Substitutions in a nanobody against stage V sporulation protein S

A helical methionine stands out at this site on Streptomyces stage V sporulation protein S, lying beside a β-strand with charged residues around the margins. The binder is a 125-residue nanobody. Every complex here is a computer model, and every binding outcome is predicted from such models, not measured.

Target, possibly one domain of the protein: MPPYSQYVTTKKPLSEETQMKRKEGEDITVLVKSSTAATSLGSMLARSIYEGKRVTLRAVGASAVNQAAKSIAIAQGFAGPRGHDLWVKPHFFDSDIAGKKVTGVAFRVVDHA

Starting nanobody: QVQLQESGGGLVQPGGSLRLSCAASGLSVEFLNVGWFRQAPGKEREFVAMIRNTDDSTDYADSVKGRFTISRDNGKNTVYLQMDSLKPEDTAVYYCAATQSSRSNLRNPNYYTSWGQGTQVTVSS

Predicted structure:
Amino acid sequence: MPPYSQYVTTKKPLSEETQMKRKEGEDITVLVKSSTAATSLGSMLARSIYEGKRVTLRAVGASAVNQAAKSIAIAQGFAGPRGHDLWVKPHFFDSDIAGKKVTGVAFRVVDHA
Amino acid sequence: QVQLQESGGGLVQPGGSLRLSCAASGLSVEFLNVGWFRQAPGKEREFVAMIRNTDDSTDYADSVKGRFTISRDNGKNTVYLQMDSLKPEDTAVYYCAATQSSRSNLRNPNYYTSWGQGTQVTVSS
């Protein structure tokens, strides 16, 4: 299916509910790694907040936690002038990553603006 | 805003191999769930494989399990589909697609928000 096929320029556009579903669900979860650029993640986070999405950042290990925390601070710098006030609800998570069970810290980012 | 471009398609004999590439721009693939879908003439688009951003877990359609491998290279911002032991029934246009959605059923193409233009794979003697 080409991206926008049936409901972009066609005579039979998809329903408004289908078009809104194409914009994704409202929850985003990403794995943050020590190699993740905090500026790239911060920009993505800010854009997601502008679009009304809820974002959870998952991190395993101290270096990844550092990148996640920095990205939230960077996102607040972008989002604050637009009236957003980002808060964080931390929690633990368990997952299988690369075939190993791991426990990490997740940061649920909440906009209190 | 996320743009995807497939490459690597072509003509190959049965039993051969191809590697498809899905190059992304606009966002790092490490933040994306990426799937491959295919559509043969006269058939509906079908799920082939996907890789999740949250744990790099993968899922495959039964028809390709053991023959195809999806992988991610964050440094090149590219997702690959290695296709081995190709059969004539694998002939199709292959599309990569991406979404940030946290939905559990990412076999459903309607949950993907960005799509490539497609690359033709033809398996013929």

Numbering is sequential along each chain, without an antibody scheme, and residues belong to the binder unless marked as the target's. At the start, L27 and F31 of CDR1 rest against the methionine, target M44. N53 and T54 of CDR2 meet the strand at target T29, while Q100 and S102 of CDR3 lie along target D27 to T29.

Step 1 pairs G26R with T54N, and computed binding goes down. In the starting design, G26 grazes target R47 and T54 leans on target T29. The variant cannot be placed reliably, so the cause is unclear, and the starting sequence remains the working design.

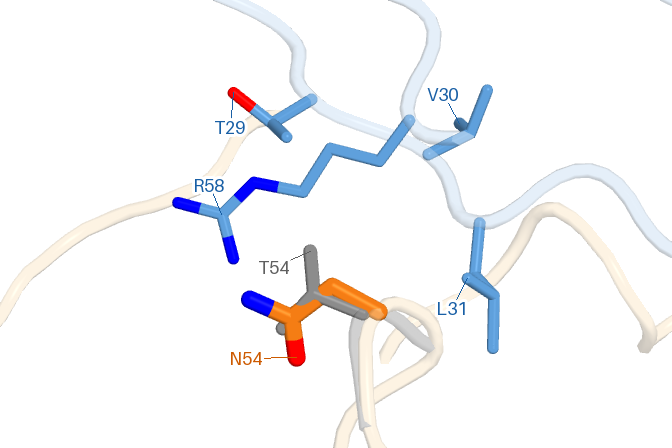
T54N overlaid on the earlier pose near target T29 and R58, with the old side chain gray, the new one orange and target residues blue. Only one of the repeated predictions is pictured each time, with dashes for its possible hydrogen bonds; some don't hold up in repeat predictions, and the text doesn't count them.

Step 2, G26S with N33S and T54S, is predicted to be advantageous. S54 keeps the packing against target T29 and adds a main-chain hydrogen bond to it, while neither S26 nor S33 makes lasting contact. N53 trades its bond to target T29 for one to target L31, Q100 bonds to target K53, and S102 loses its bonds to target D27. A smaller residue at 54 may let CDR2 settle against the strand, though its effect is not isolated. All three substitutions are kept.

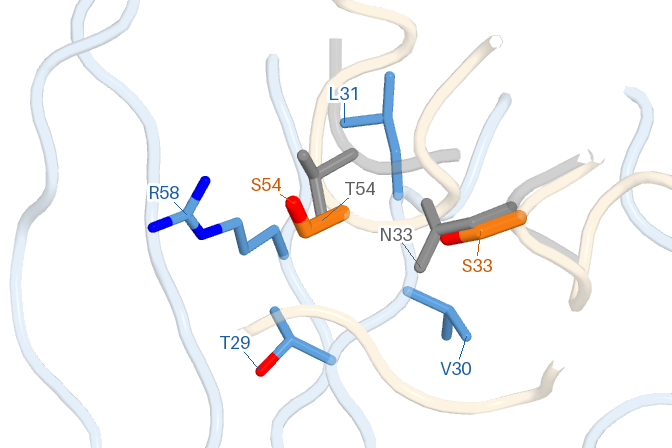
T54S and N33S, with target T29, V30, L31 and R58.

In step 3, S54F, D55K and Q100D send computed binding sharply down. No dependable pose emerges. Phenylalanine may crowd target T29, lysine brings a positive charge near target R58, and aspartate may suit the nonpolar target I28 poorly. The set is dropped.

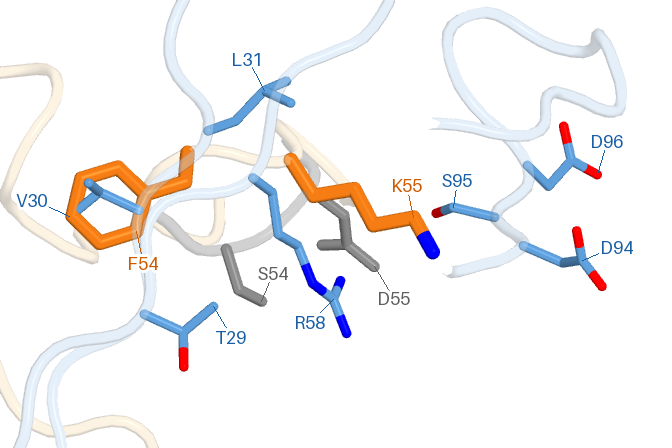
S54F and D55K on the earlier pose, near target T29, L31 and R58.

Step 4 makes R103H alone, which is predicted to be severely damaging. R103 lies against target D27 and forms a salt bridge with it. The variant's placement is uncertain, but a shorter, mostly neutral histidine probably cannot supply that reach or charge. Arginine stays.

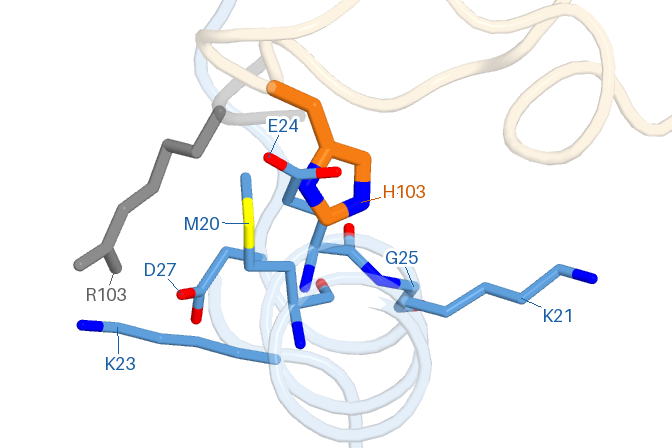
R103H on the earlier pose, near target K21, E24 and D27.

With L32Y and T113D in step 5, computed binding goes up. T113 has no stable partner, whereas D113 packs against target K23 and forms a salt bridge. Position 32 lacks lasting contact either way. The pose shifts, and L27 leaves target M44. The new charge pair is a plausible source of the gain, although Y32 could act indirectly. Both enter the working design.

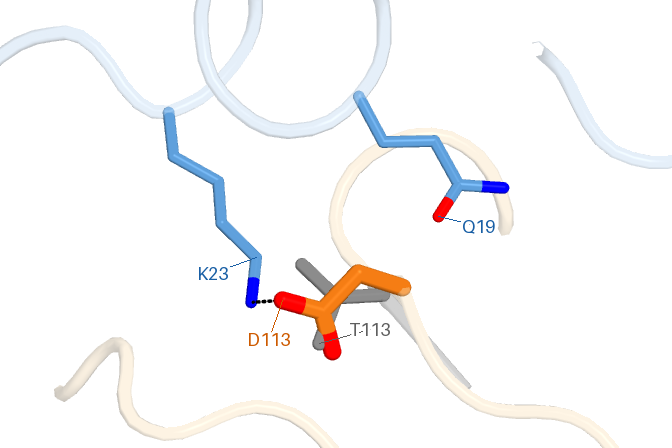
T113D near target Q19 and K23, with the old binder overlaid on the new pose.

Step 6, T99V, is predicted to be advantageous and is carried forward. Neither side chain holds a target contact, but the binder repositions. Q100 gives up target K53 and reaches target M44, while S102 regains its bonds to the backbone of target D27 and loses one to that of target T29. Valine may help by shaping CDR3 from within.

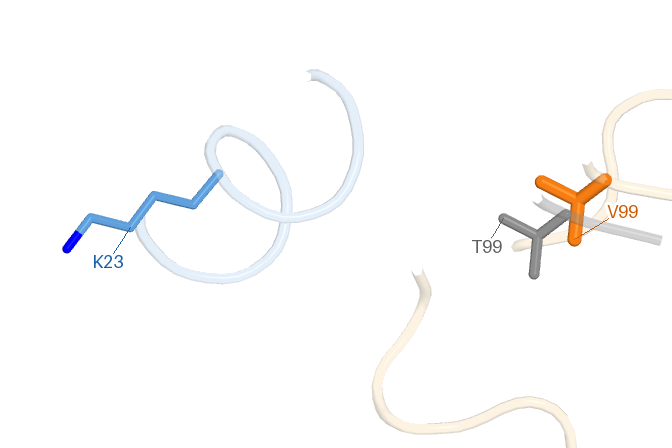
T99V, shown with target K23.

Step 7 combines E30S and N53T, and computed binding goes far down, leaving no trustworthy pose. E30 packs against and hydrogen-bonds to target T36, while N53 touches target V30 and pairs backbones with target L31. Serine may be too short, or branched threonine may disturb the pairing. Neither is kept.

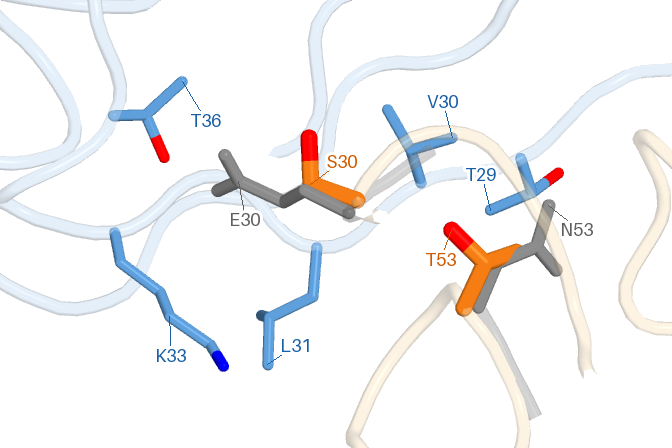
N53T and E30S on the earlier pose, near target V30, L31 and T36.

In step 8, S28F, R103G and Y111K are predicted to be strongly damaging and are discarded. F28 gains packing against target S40 and M44, but in the shifted pose F31 loses target T36 and S40, and E30 loses its hydrogen bond. G103 has no lasting contact, and K111 lacks the tyrosine's packing against target K21, perhaps through charge repulsion. The new contacts seem not to repay those lost.

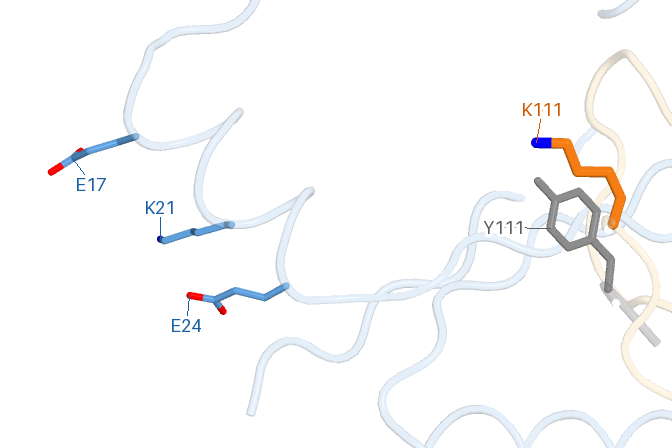
Y111K, with target E17, K21 and E24.

Step 9 brings R52Y, D55G and R103S, and computed binding goes down steeply. R52 has no regular partner, and D55 and R103 only brush the target at this stage. With no reliable model of the variant, contacts do not explain the loss. The working design stands.

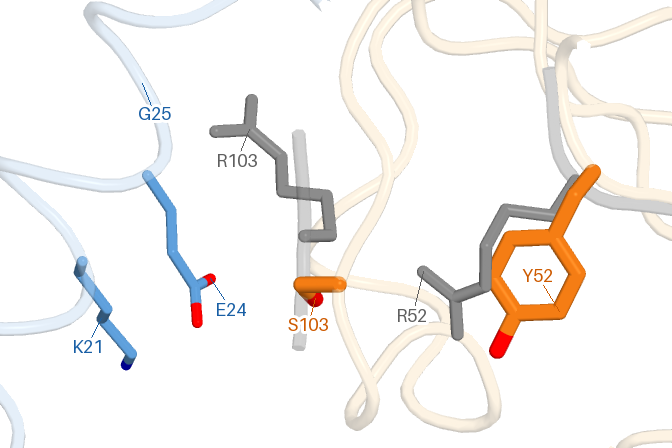
R103S and R52Y on the earlier pose, with target K21, E24 and G25.

Step 10, S28H with S54F, is predicted to be very damaging and is set aside. S28 skims target S40 and S54 sits against target T29, but their replacements cannot be placed with confidence. As in step 3, a ring at 54 may be too bulky, though again it is not tested alone.

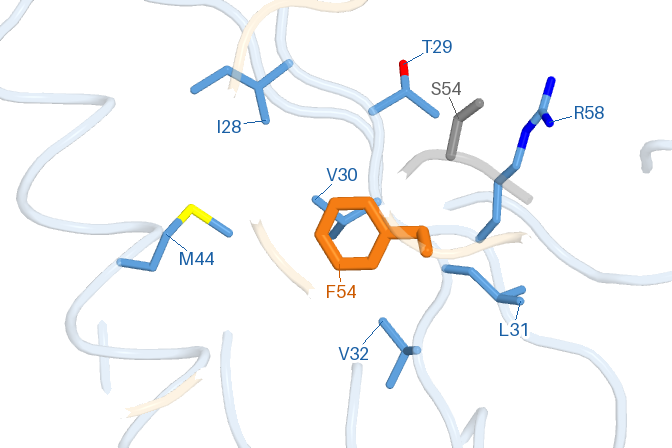
S54F on the earlier pose, near target T29, L31 and R58.

Q100Y and S102H, in step 11, take computed binding far down, with no settled pose. Q100 lies against target I28 and M44, and S102 bonds to the backbone of target D27. Rings may not fit where the loop approaches so closely, and histidine removes the serine hydroxyl. Both are rejected.

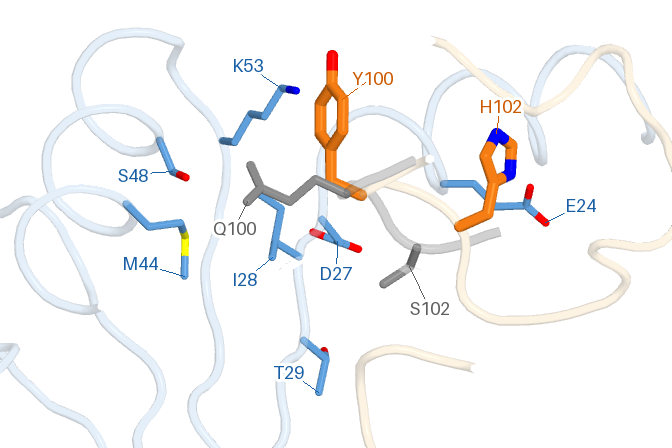
S102H and Q100Y on the earlier pose, near target D27, I28 and M44.

Step 12 tries S28T, S104R and Y111F, a set predicted to be damaging and not retained. S104 hydrogen-bonds to target E24 through both backbone and side chain, whereas R104, despite its complementary charge, merely grazes target G25. F111 loses the packing against target K21, and T28 has no lasting contact. Either loss along this helix could contribute.

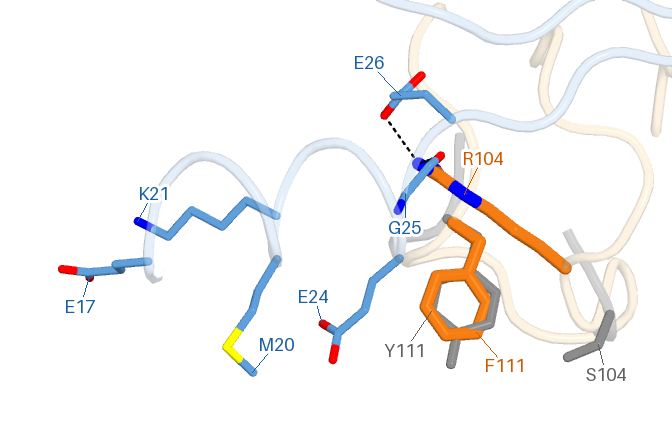
Y111F and S104R, with target K21, E24 and G25.

In step 13, S28R and Y111F drive computed binding sharply down and are also dropped. S28 lightly touches target S40 and Y111 rests on target K21, but the variant has no credible pose. The missing hydroxyl may matter, as may the large cation at 28.

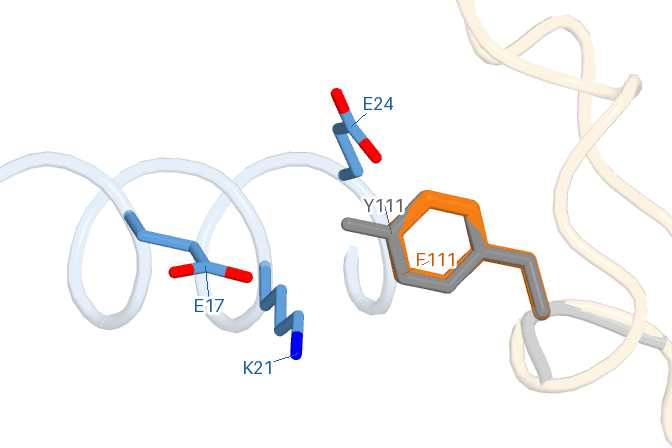
Y111F on the earlier pose, near target E17, K21 and E24.

Step 14, F31Y with S104D, is predicted to be severely damaging. F31 nestles among target T36, S40, L41 and M44, where an added hydroxyl may not fit, and D104 would put an acid beside target E24. Both explanations are tentative without a reliable pose. The working design is unchanged.

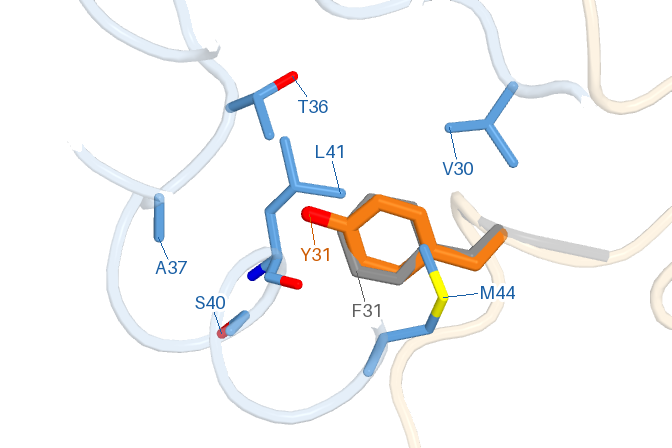
F31Y on the earlier pose, among target T36, S40, L41 and M44.

Step 15 introduces S54D and Q100L, and computed binding goes up. D54 still packs against target T29 and adds a hydrogen bond from its own backbone to target R58, whose positive charge may also favor an acid nearby. L100 touches target I28 and M44 as glutamine does, but is plausibly a better match for these nonpolar partners. Both are kept, and their contributions cannot be separated.

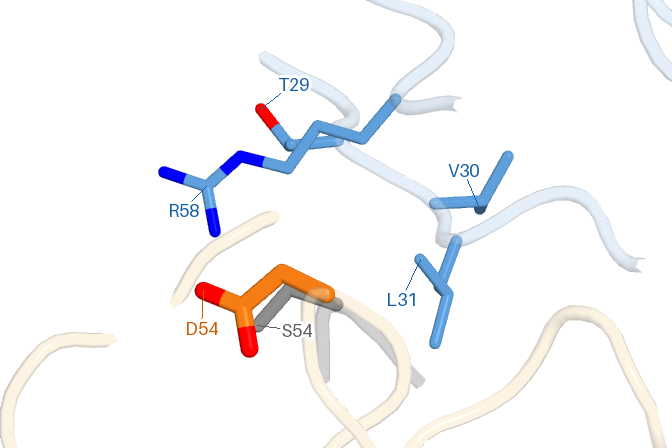
S54D, with target T29, V30, L31 and R58.

In step 16, L27E and F31M are predicted to be strongly damaging. The pose shifts, and position 27 moves from target R47 to target M44, forming no salt bridge. M31 keeps target L41 and M44 and adds target V30, but lacks the ring's contacts with target T36 and S40. L100 also loses target M44. A flexible chain may fill this patch less well than a ring. The pair is discarded.

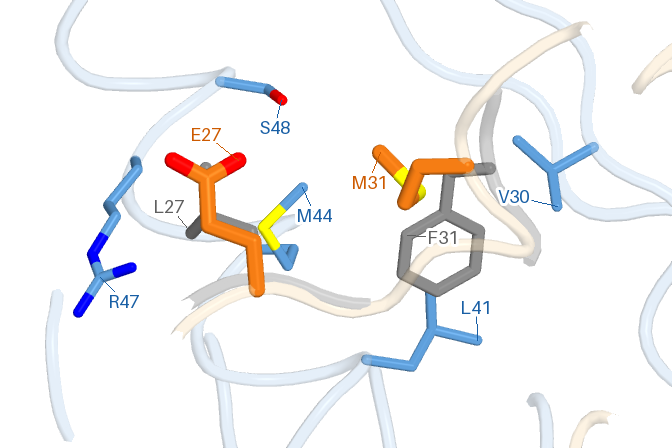
F31M and L27E near target L41, M44 and R47, with the old binder overlaid on the new pose.

Step 17 makes D54I alone, and computed binding goes far down. Isoleucine still touches target T29, but the bond to target R58 disappears. As the binder shifts, S101 leaves target G25 and S102 loses its backbone pairing with target D27. The position appears to prefer a small polar residue, and aspartate stays.

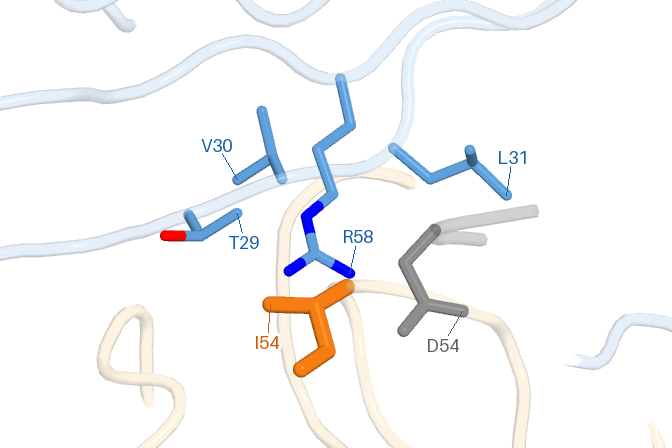
D54I, with target T29, V30, L31 and R58.

Step 18, D55G, is predicted to be very damaging and is not adopted. D55 only brushes target L31, R58 and S95, and glycine retains just the first. Yet the pose moves: N53 loses contacts with target T29 and V30, S101 swaps its bond from target G25 to target E26, and R103 nears the like-charged target R22. Aspartate may help through loop shape or longer-range attraction.

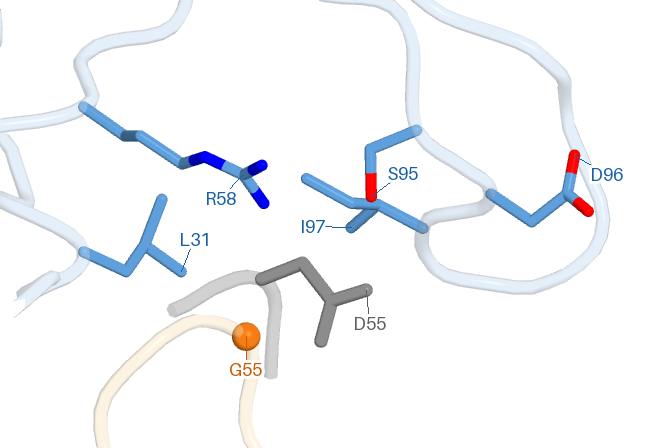
D55G, with target L31, R58 and S95.

With L27I, F31M and L100I in step 19, computed binding goes down steeply, and the set is dropped. L27 rests on target R47, while F31 and L100 share target M44. The variant cannot be confidently placed although all three replacements are nonpolar, suggesting that shape matters here too.

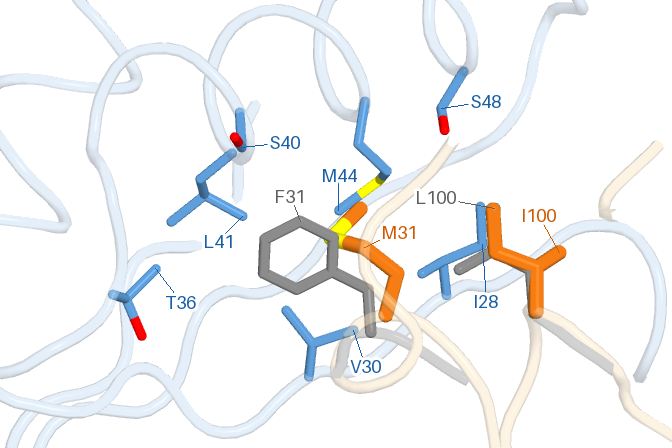
F31M and L100I on the earlier pose, near target I28, L41 and M44.

The best design overall is that of step 15, carrying G26S, L32Y, N33S, T54D, T99V, Q100L and T113D. Its predicted binding is far better than the starting nanobody's, and its interface is modeled with confidence.

Final nanobody: QVQLQESGGGLVQPGGSLRLSCAASSLSVEFYSVGWFRQAPGKEREFVAMIRNDDDSTDYADSVKGRFTISRDNGKNTVYLQMDSLKPEDTAVYYCAAVLSSRSNLRNPNYYDSWGQGTQVTVSS

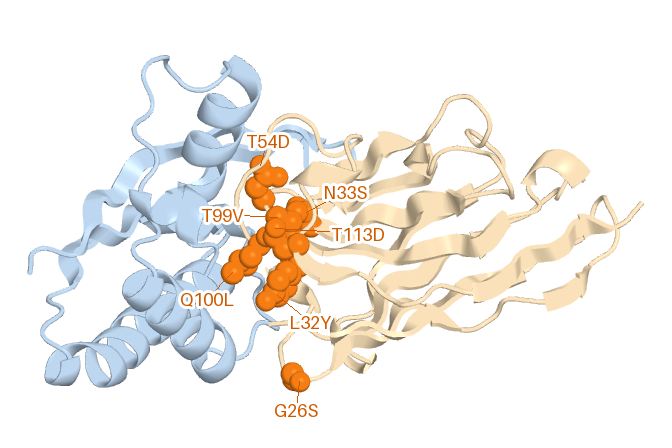
The whole final complex, with the target pale blue, the binder pale orange and side chains that differ from the start as orange spheres.

The predictions favor a nonpolar center around target M44, with phenylalanine at binder position 31 and leucine at 100, flanked by L27 on target R47 and E30 on target T36. Along the target strand they favor compact polar residues that allow backbone hydrogen bonds: N53, D54 and S102. Acids suit the basic margins, with D54 and D55 near target R58, D56 paired with target K33, and possibly D113, which pairs with target K23 when introduced. In CDR3, S101 meets target G25, S104 bonds to target E24, and R103, N110 and Y111 engage target K21, while V99 appears to help indirectly.

The clearest things to avoid, each tested alone, are isoleucine at 54, glycine at 55 and histidine at 103. Combined substitutions also argue, less directly, against bulky residues at 28, rings at 54, 100 or 102, charges at 104, and replacing F31 or Y111. Even a residue with only glancing contact, such as D55, can matter greatly to predicted binding.